User: The target is Gp6 domain containing protein, with this sequence: MSISDNTDNDLLEDLIESASRSIDRMANRRFYLDATASARLYRAYSDIFVYVDDIGTTSNLSVALDINGNGTYTKTLTLNQDYILDPLTAASLGRPFTQLTMVSNTETWPIFPGLTQNGLRPGVQVTARWGWPSVPDDINMACLILTADLYKRKDAPGGILGLGDLGVVRMSPIGRDVTAMVRAYKKEVIA

The starting minibinder is: RPLGSGIPADVIEELVQIVADLLEALAEGGASDETRERVLDRMNPEQRRRVEEVLERRARERQ

Predicted starting complex, target first:
Amino acid sequence: MSISDNTDNDLLEDLIESASRSIDRMANRRFYLDATASARLYRAYSDIFVYVDDIGTTSNLSVALDINGNGTYTKTLTLNQDYILDPLTAASLGRPFTQLTMVSNTETWPIFPGLTQNGLRPGVQVTARWGWPSVPDDINMACLILTADLYKRKDAPGGILGLGDLGVVRMSPIGRDVTAMVRAYKKEVIA
Amino acid sequence: RPLGSGIPADVIEELVQIVADLLEALAEGGASDETRERVLDRMNPEQRRRVEEVLERRARERQ
């Protein structure tokens, strides 16, 4: 047991986690990179494009299609031959890829199986390490601001225990600016 | 290629003061050096240096 087994260490970690979850919810995305790849299913509404969750790295990336419409994903695509990842600038900007885009080749033009072929069954399986390549500085700063605000409130009347009842303490103009920047990272839900 | 996401310098300075305030409050609450490091490790090296400079300056002014 460390010499510093005090309650403020545990409280700070809880507040950091709470702030982090609030920021993830505000932005509708998760800003860290999964350690391992996992599979997710997508419906294709376009022959050429599929919008996906944040793909943080191409390591262990796999894209497979249900070409028979039977719930099995037997056709594996090859990155940079059958499809590419968009935005094209994502890697240079330290941002995730959010779209698969089919590319043409001299022999075939592969397409994503869509509703006419698969009905409501998802036609595309993506196995990826989901998340961001690294946490943006703005997001880390927003997390620290929220953590500091929550920690400061723990000693006030109605502090952390009354946070939900007394709700909103007006943040400084800088706090509102940082919150607005978190919203700039918001992942739009495709309607 | 911009660094720091384009946040104005005066906004960054106020954030540095907010983090310095947090670290001082944690120290008064008896938080360990390890707890302080967790806060500082979420910052980039330039931001961390600025926070440490503010804390050192405040400590000298209290003497």

Reply: Every structure and binding outcome here is computed, and none is measured.

User: The first mutation is V to W at position 39, in the binder's second helix. The starting design has no reliable placement on the target, so V39 has no known partners. True or false: this mutant is predicted to bind less tightly.

Reply: True, it is predicted to bind less tightly. The mutant cannot be placed reliably either, so contacts offer no explanation. The starting design remains the baseline.

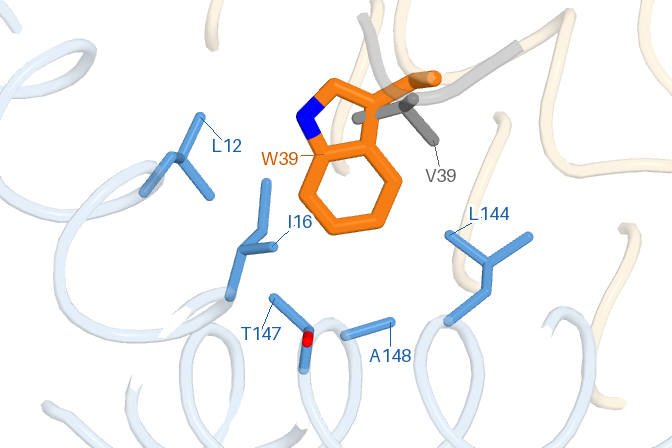
V to W at position 39 near target L12, I16, L144, T147 and A148, with the old side chain gray, the new one orange and target residues blue. In every panel, a dashed line is a polar contact in that particular model; a bond that most other predictions lack is treated as absent in the text.

User: I'm tempted to drop R to M at position 42, also in the second helix and without known partners. Would that mean missing a better binder?

Reply: Yes, keep it; it is predicted to bind far better, and now has a credible pose. M42 nestles against target I16, C143 and L144, and its backbone hydrogen-bonds to target N140. A flexible, nonpolar side chain probably suits this greasy patch better than a charged one. This becomes the baseline.

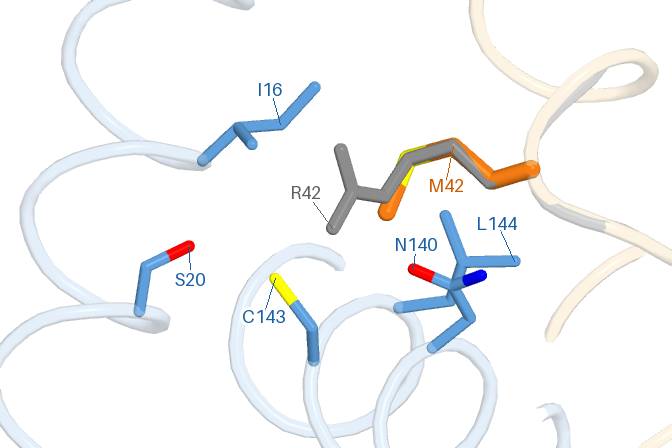
R to M at position 42, with target I16, S20, N140, C143 and L144.

User: Binder L3, in the opening loop, only grazes target D138. Does L to K at position 3 make the modelled binder stickier?

Reply: No, it is predicted to be less sticky. K3 finds no lasting partner, even though lysine could in principle pair with an aspartate. The contacts don't explain the decline, and L3 stays.

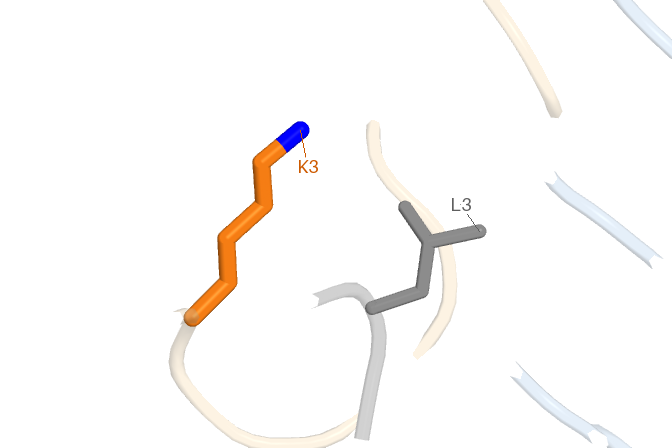
L to K at position 3, with the old binder laid onto the new pose and no target residue close enough to draw.

User: Binder G29, in the first helix, just brushes target S4 and D8. Tell me whether G to D at position 29 affects binding.

Reply: It seems to: predicted binding improves. D29 hydrogen-bonds to target Y151 and forms a salt bridge with target K154. Glycine has no side chain to offer either, so the carboxylate likely adds a polar anchor. The baseline now carries M42 and D29.

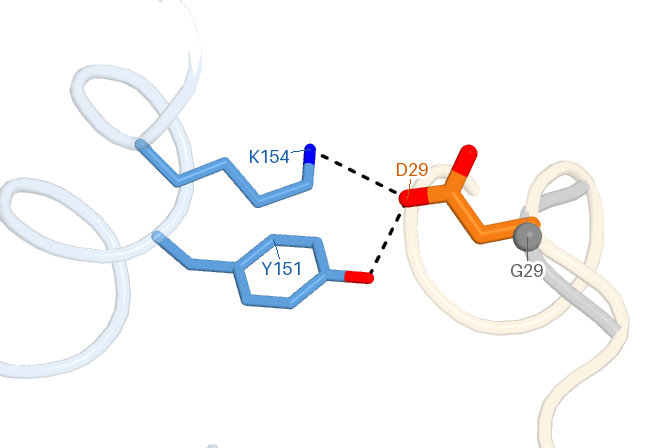
G to D at position 29, with target Y151 and K154.

User: Next come I to Y at position 7, M to R at position 42 and M to L at position 43. Loop residue I7 rests on target D138 and M181, M42 on target I16, C143 and L144, and loop residue M43 on target M141 and L144. Is binding lost?

Reply: Yes, predicted binding declines. On the target, Y7 touches only M181, R42 loses C143, and L43 keeps the same partners. Binder V11 also leaves target D177. Returning a charge to the greasy patch is a plausible cause, but this mutant cannot separate the mutations. None is kept.

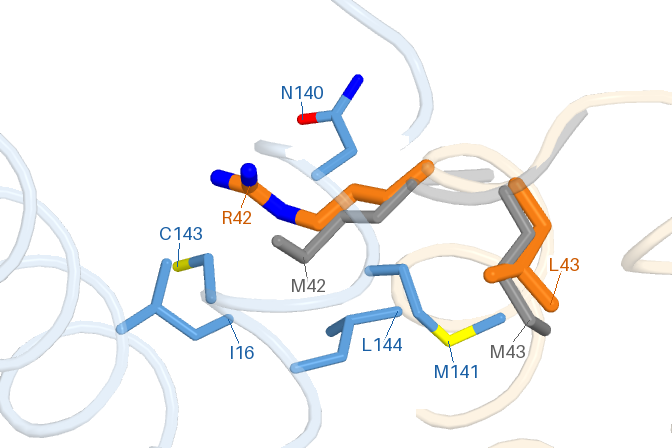
M to R at position 42 and M to L at position 43, with target I16, N140, M141, C143 and L144.

User: Is binding impaired by M to R at position 42 alone, replacing the methionine that lies against target I16, C143 and L144?

Reply: Yes, the prediction is that it is badly impaired. R42 still reaches target I16 and L144 and hydrogen-bonds to N140, but C143 is lost. Arginine's carbon stem apparently imitates methionine only in part, and its charged tip is probably costly here. M42 stays.

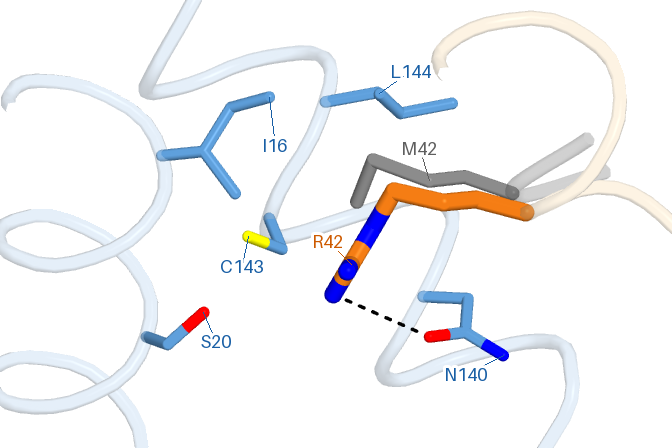
M to R at position 42, with target I16, S20, N140, C143 and L144.

User: Now take A to I at position 31, M to A at position 42 and M to I at position 43. Loop residue A31 skims target D8, M42 covers target I16, C143 and L144, and M43 meets target M141 and L144. True or false: this mutant binds less tightly than the baseline.

Reply: True, it is predicted to bind far less tightly, and no dependable pose remains. Alanine is probably too short to stand in for M42, though the other mutations may share the blame. The baseline holds.

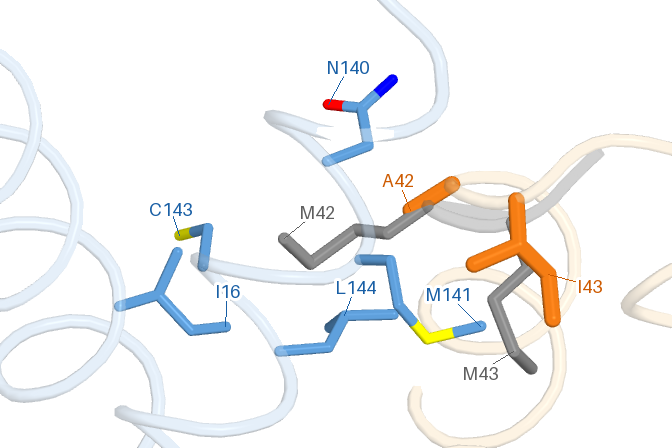
M to A at position 42 and M to I at position 43, with target I16, N140, M141, C143 and L144.

User: Binder E14, in the first helix, sits near the like charge of target D177. If I skip E to D at position 14, do I miss a better binder?

Reply: No, it is predicted to bind about the same. The shorter D14 has no consistent target contact, so any repulsion it relieves seems minor. E14 stays.

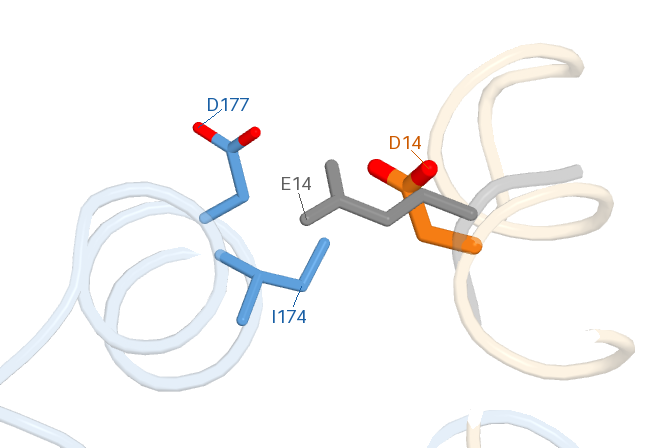
E to D at position 14, with target I174 and D177.

User: Consider I to Y at position 7, L to A at position 15 and I to T at position 18. I7 touches target D138 and M181. In the first helix, L15 touches target M141, I145 and M181, and I18 touches target I145 and I174. Do these make the binder stickier?

Reply: Yes, stickier in the prediction. Y7 hydrogen-bonds to target D138 and lies against it, A180 and M181. A15 keeps target M141 and I145, while T18 keeps only I145. Binder V11 gains target M181, and D29 comes near the like charge of target D155. Smaller side chains may let the helix settle more comfortably, but no single mutation can be credited. All three join the baseline.

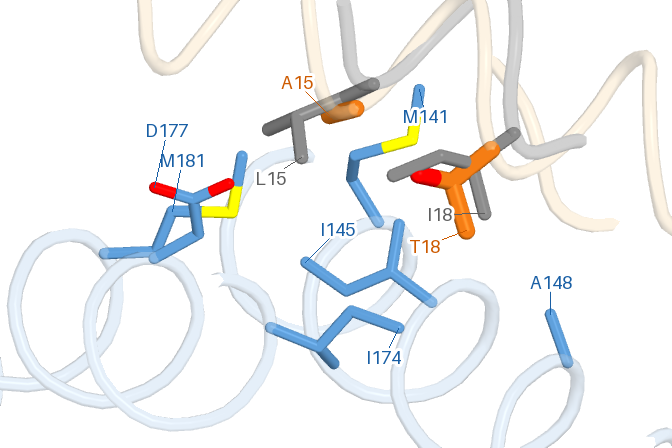
L to A at position 15 and I to T at position 18, with target M141, I145, A148, I174, D177 and M181.

User: The next mutant has T to L at position 18, A to R at position 31 and N to K at position 44. T18 touches target I145, A31 grazes target D8, and loop residue N44 rests on and hydrogen-bonds to target D137. Tell me whether binding is affected.

Reply: It doesn't appear to be in the prediction, although the pose shifts. L18 moves to target I174, R31 skims target D10, L11 and Y151, and K44 stays against D137 without the hydrogen bond. Binder L3 gains target R95, A184 and Y185. Meanwhile Y7 loses its hydrogen bond and target A180, and V11 loses target M181. Gains and losses may cancel, and the baseline is unchanged.

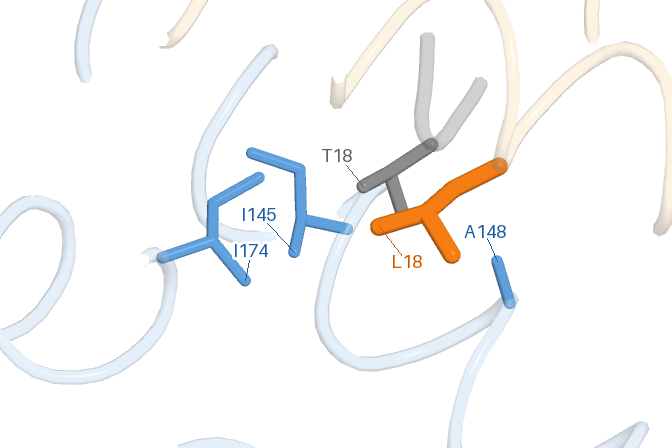
T to L at position 18, with target I145, A148 and I174.

User: Is binding lost with M to S at position 42, where methionine meets target I16, C143 and L144?

Reply: Yes, modelled binding declines. S42 makes only a backbone hydrogen bond to target N140. Binder V19 loses target L144 and R38 stops leaning on target E13 and I16, although L26 gains target L12. Serine is probably too small and polar to cover the patch, so M42 stays.

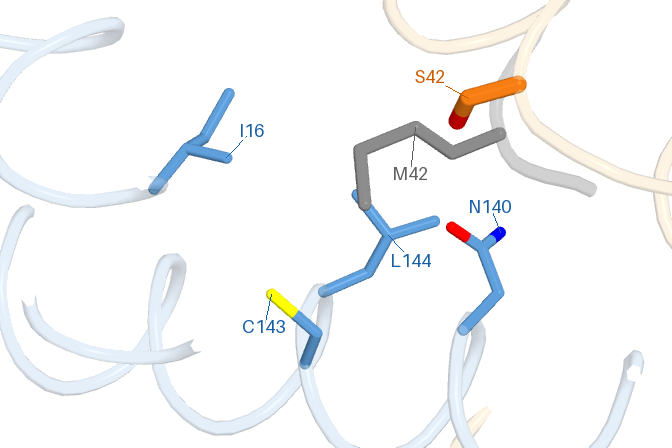
M to S at position 42, with target I16, N140, C143 and L144.

User: On the present baseline, E14 is still near target D177. Is binding impaired by E to D at position 14 here?

Reply: No, predicted binding is preserved. This time D14 remains close to target D177, so shortening the side chain leaves the like charges together. The baseline keeps E14.

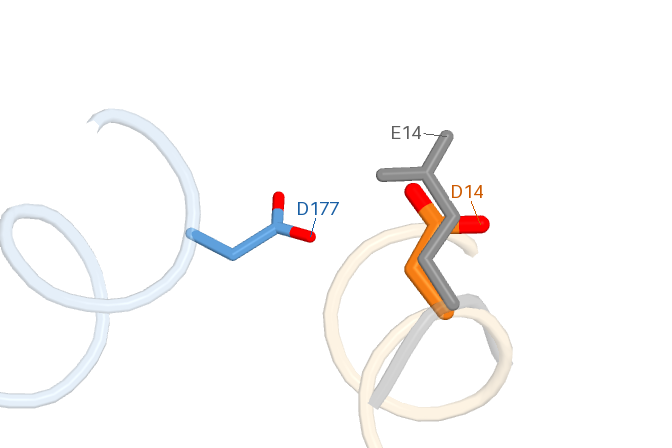
E to D at position 14, with target D177.

User: Binder A25, in the first helix, sits against target Y151. True or false: A to H at position 25 loosens binding.

Reply: False; predicted binding is roughly equal. H25 also touches target Y151 and gains no other partner. There seems to be room for a ring but little reward, and A25 stays.

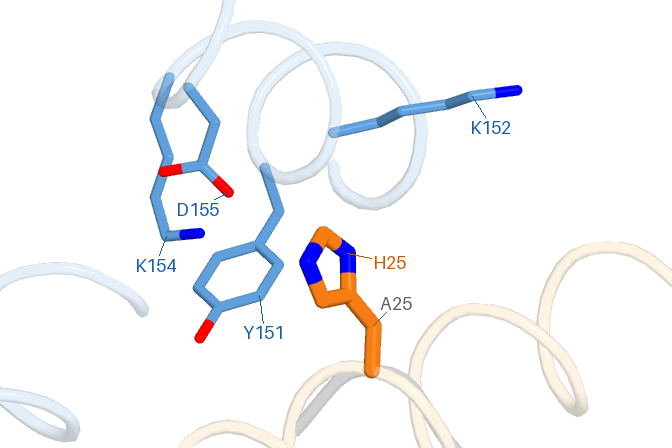
A to H at position 25, with target Y151, K152, K154 and D155.

User: I'm tempted to drop the mutant with T to F at position 18, A to M at position 25 and V to L at position 39. T18 meets target I145, A25 meets target Y151, and V39 meets target L12 and L144. Would I miss a better binder?

Reply: No, drop it; predicted binding declines. F18 adds target I174 and M25 adds target K152, but L39 loses target L144. Binder R38 no longer leans on target E13 and I16, while L26 gains target L12 and D29 moves away from target D155. The added bulk may unseat the second helix, though no mutation is isolated.

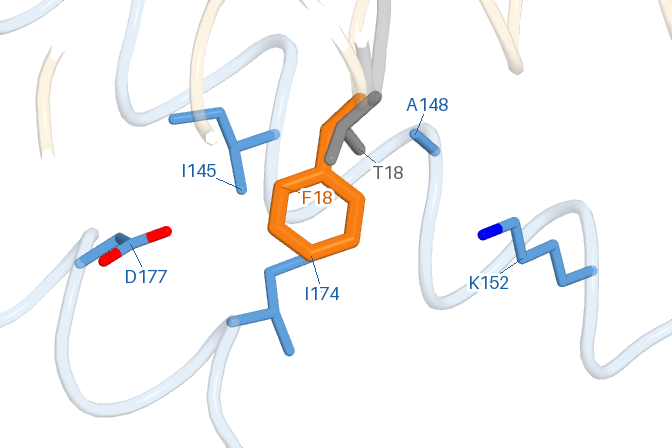
T to F at position 18, with target I145, A148, K152, I174 and D177.

User: What about Y to F at position 7, A to N at position 15 and L to H at position 22? Y7 hydrogen-bonds to target D138 and touches A180 and M181, A15 touches target M141 and I145, and L22, in the first helix, touches target A148 and Y151. Is this mutant stickier?

Reply: No, it is predicted to be far less sticky, with no trustworthy placement. Polar groups at positions 15 and 22 would face a largely nonpolar surface, which is a likely cause, but Y7's hydroxyl is removed at the same time. The baseline stands.

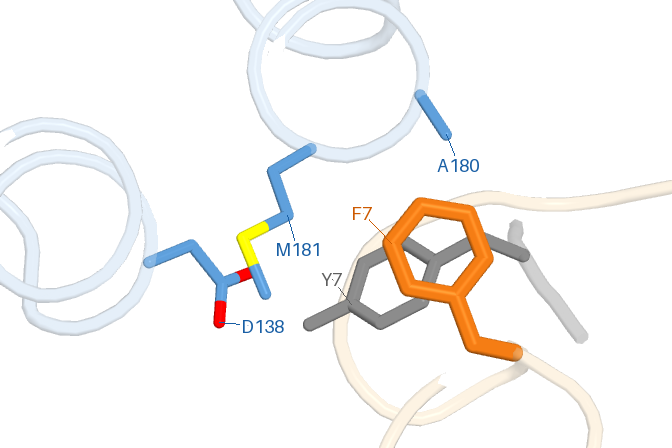
Y to F at position 7, with the mutant laid onto the earlier design's pose and target D138, A180 and M181 drawn.

User: Tell me whether Y to L at position 7 affects binding, given tyrosine's hydrogen bond to target D138 and its contacts with A180 and M181.

Reply: It doesn't appear to in the prediction. L7 keeps only target M181, and binder D29 moves away from target D155. The hydrogen bond seems dispensable, though Y7 stays in the baseline.

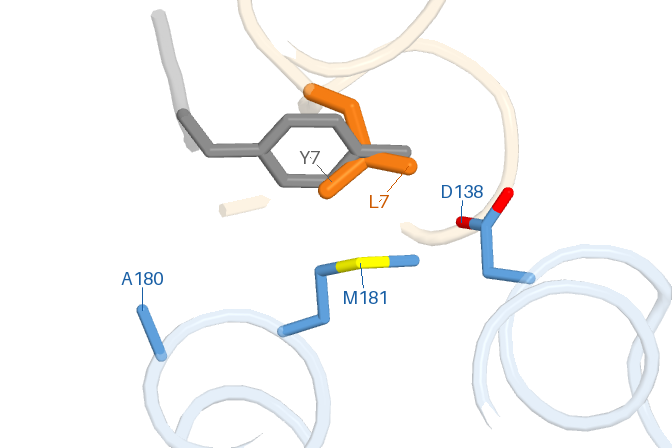
Y to L at position 7, with target D138, A180 and M181.

User: Is binding lost with Y to I at position 7, which restores the original residue beside target D138, A180 and M181?

Reply: No, predicted binding is preserved, and Y7 stays. I7 touches target D138 and M181 without the hydrogen bond, and D29 again moves away from target D155. This suggests that the earlier three-mutation gain comes mainly from A15, T18 or both.

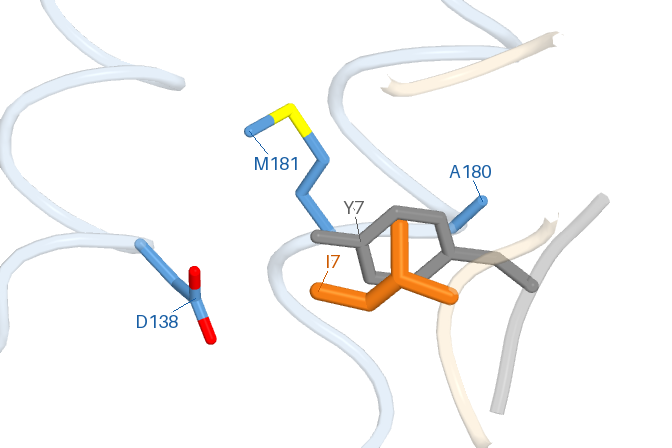
Y to I at position 7, with target D138, A180 and M181.

User: Which design is best overall?

Reply: The baseline carrying Y7, A15, T18, D29 and M42. It has a confidently modelled interface and is predicted to bind far better than the start.

Its sequence is: RPLGSGYPADVIEEAVQTVADLLEALAEDGASDETRERVLDMMNPEQRRRVEEVLERRARERQ

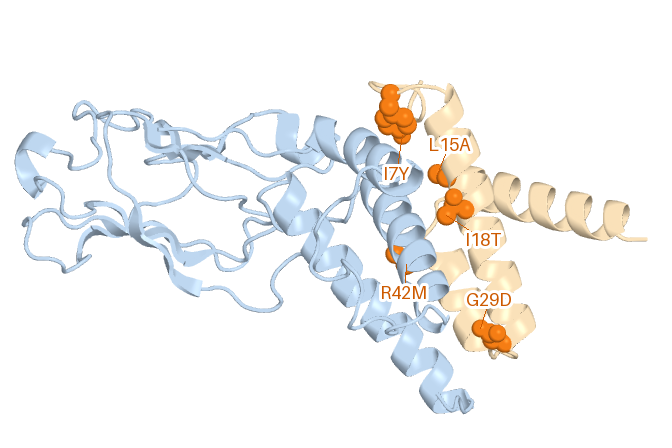
The whole final complex, with the target pale blue, the binder pale orange and side chains that differ from the start as orange spheres.

User: What does this target want from a binder?

Reply: The predictions favor nonpolar cover for its helical face. The clearest need is at binder position 42, where methionine lies against target I16, C143 and L144. Binder V19, V39 and M43 also gather around target L144, while L22 and L26 meet target Y151. Opposite target I145, the small pair A15 and T18 is favored over the original leucine and isoleucine.

Among polar contacts, the predictions favor aspartate at position 29, facing target Y151 and K154. Binder R38 pairs with target E13 and N44 with target D137, though neither is tested alone. Position 7 accepts tyrosine, leucine or isoleucine against target M181, and the swaps tried singly at positions 14 and 25 matter little.

The predictions argue against arginine or serine at position 42 and lysine at position 3. Less certainly, they disfavor polar residues at 15 and 22 together, and added bulk at 39.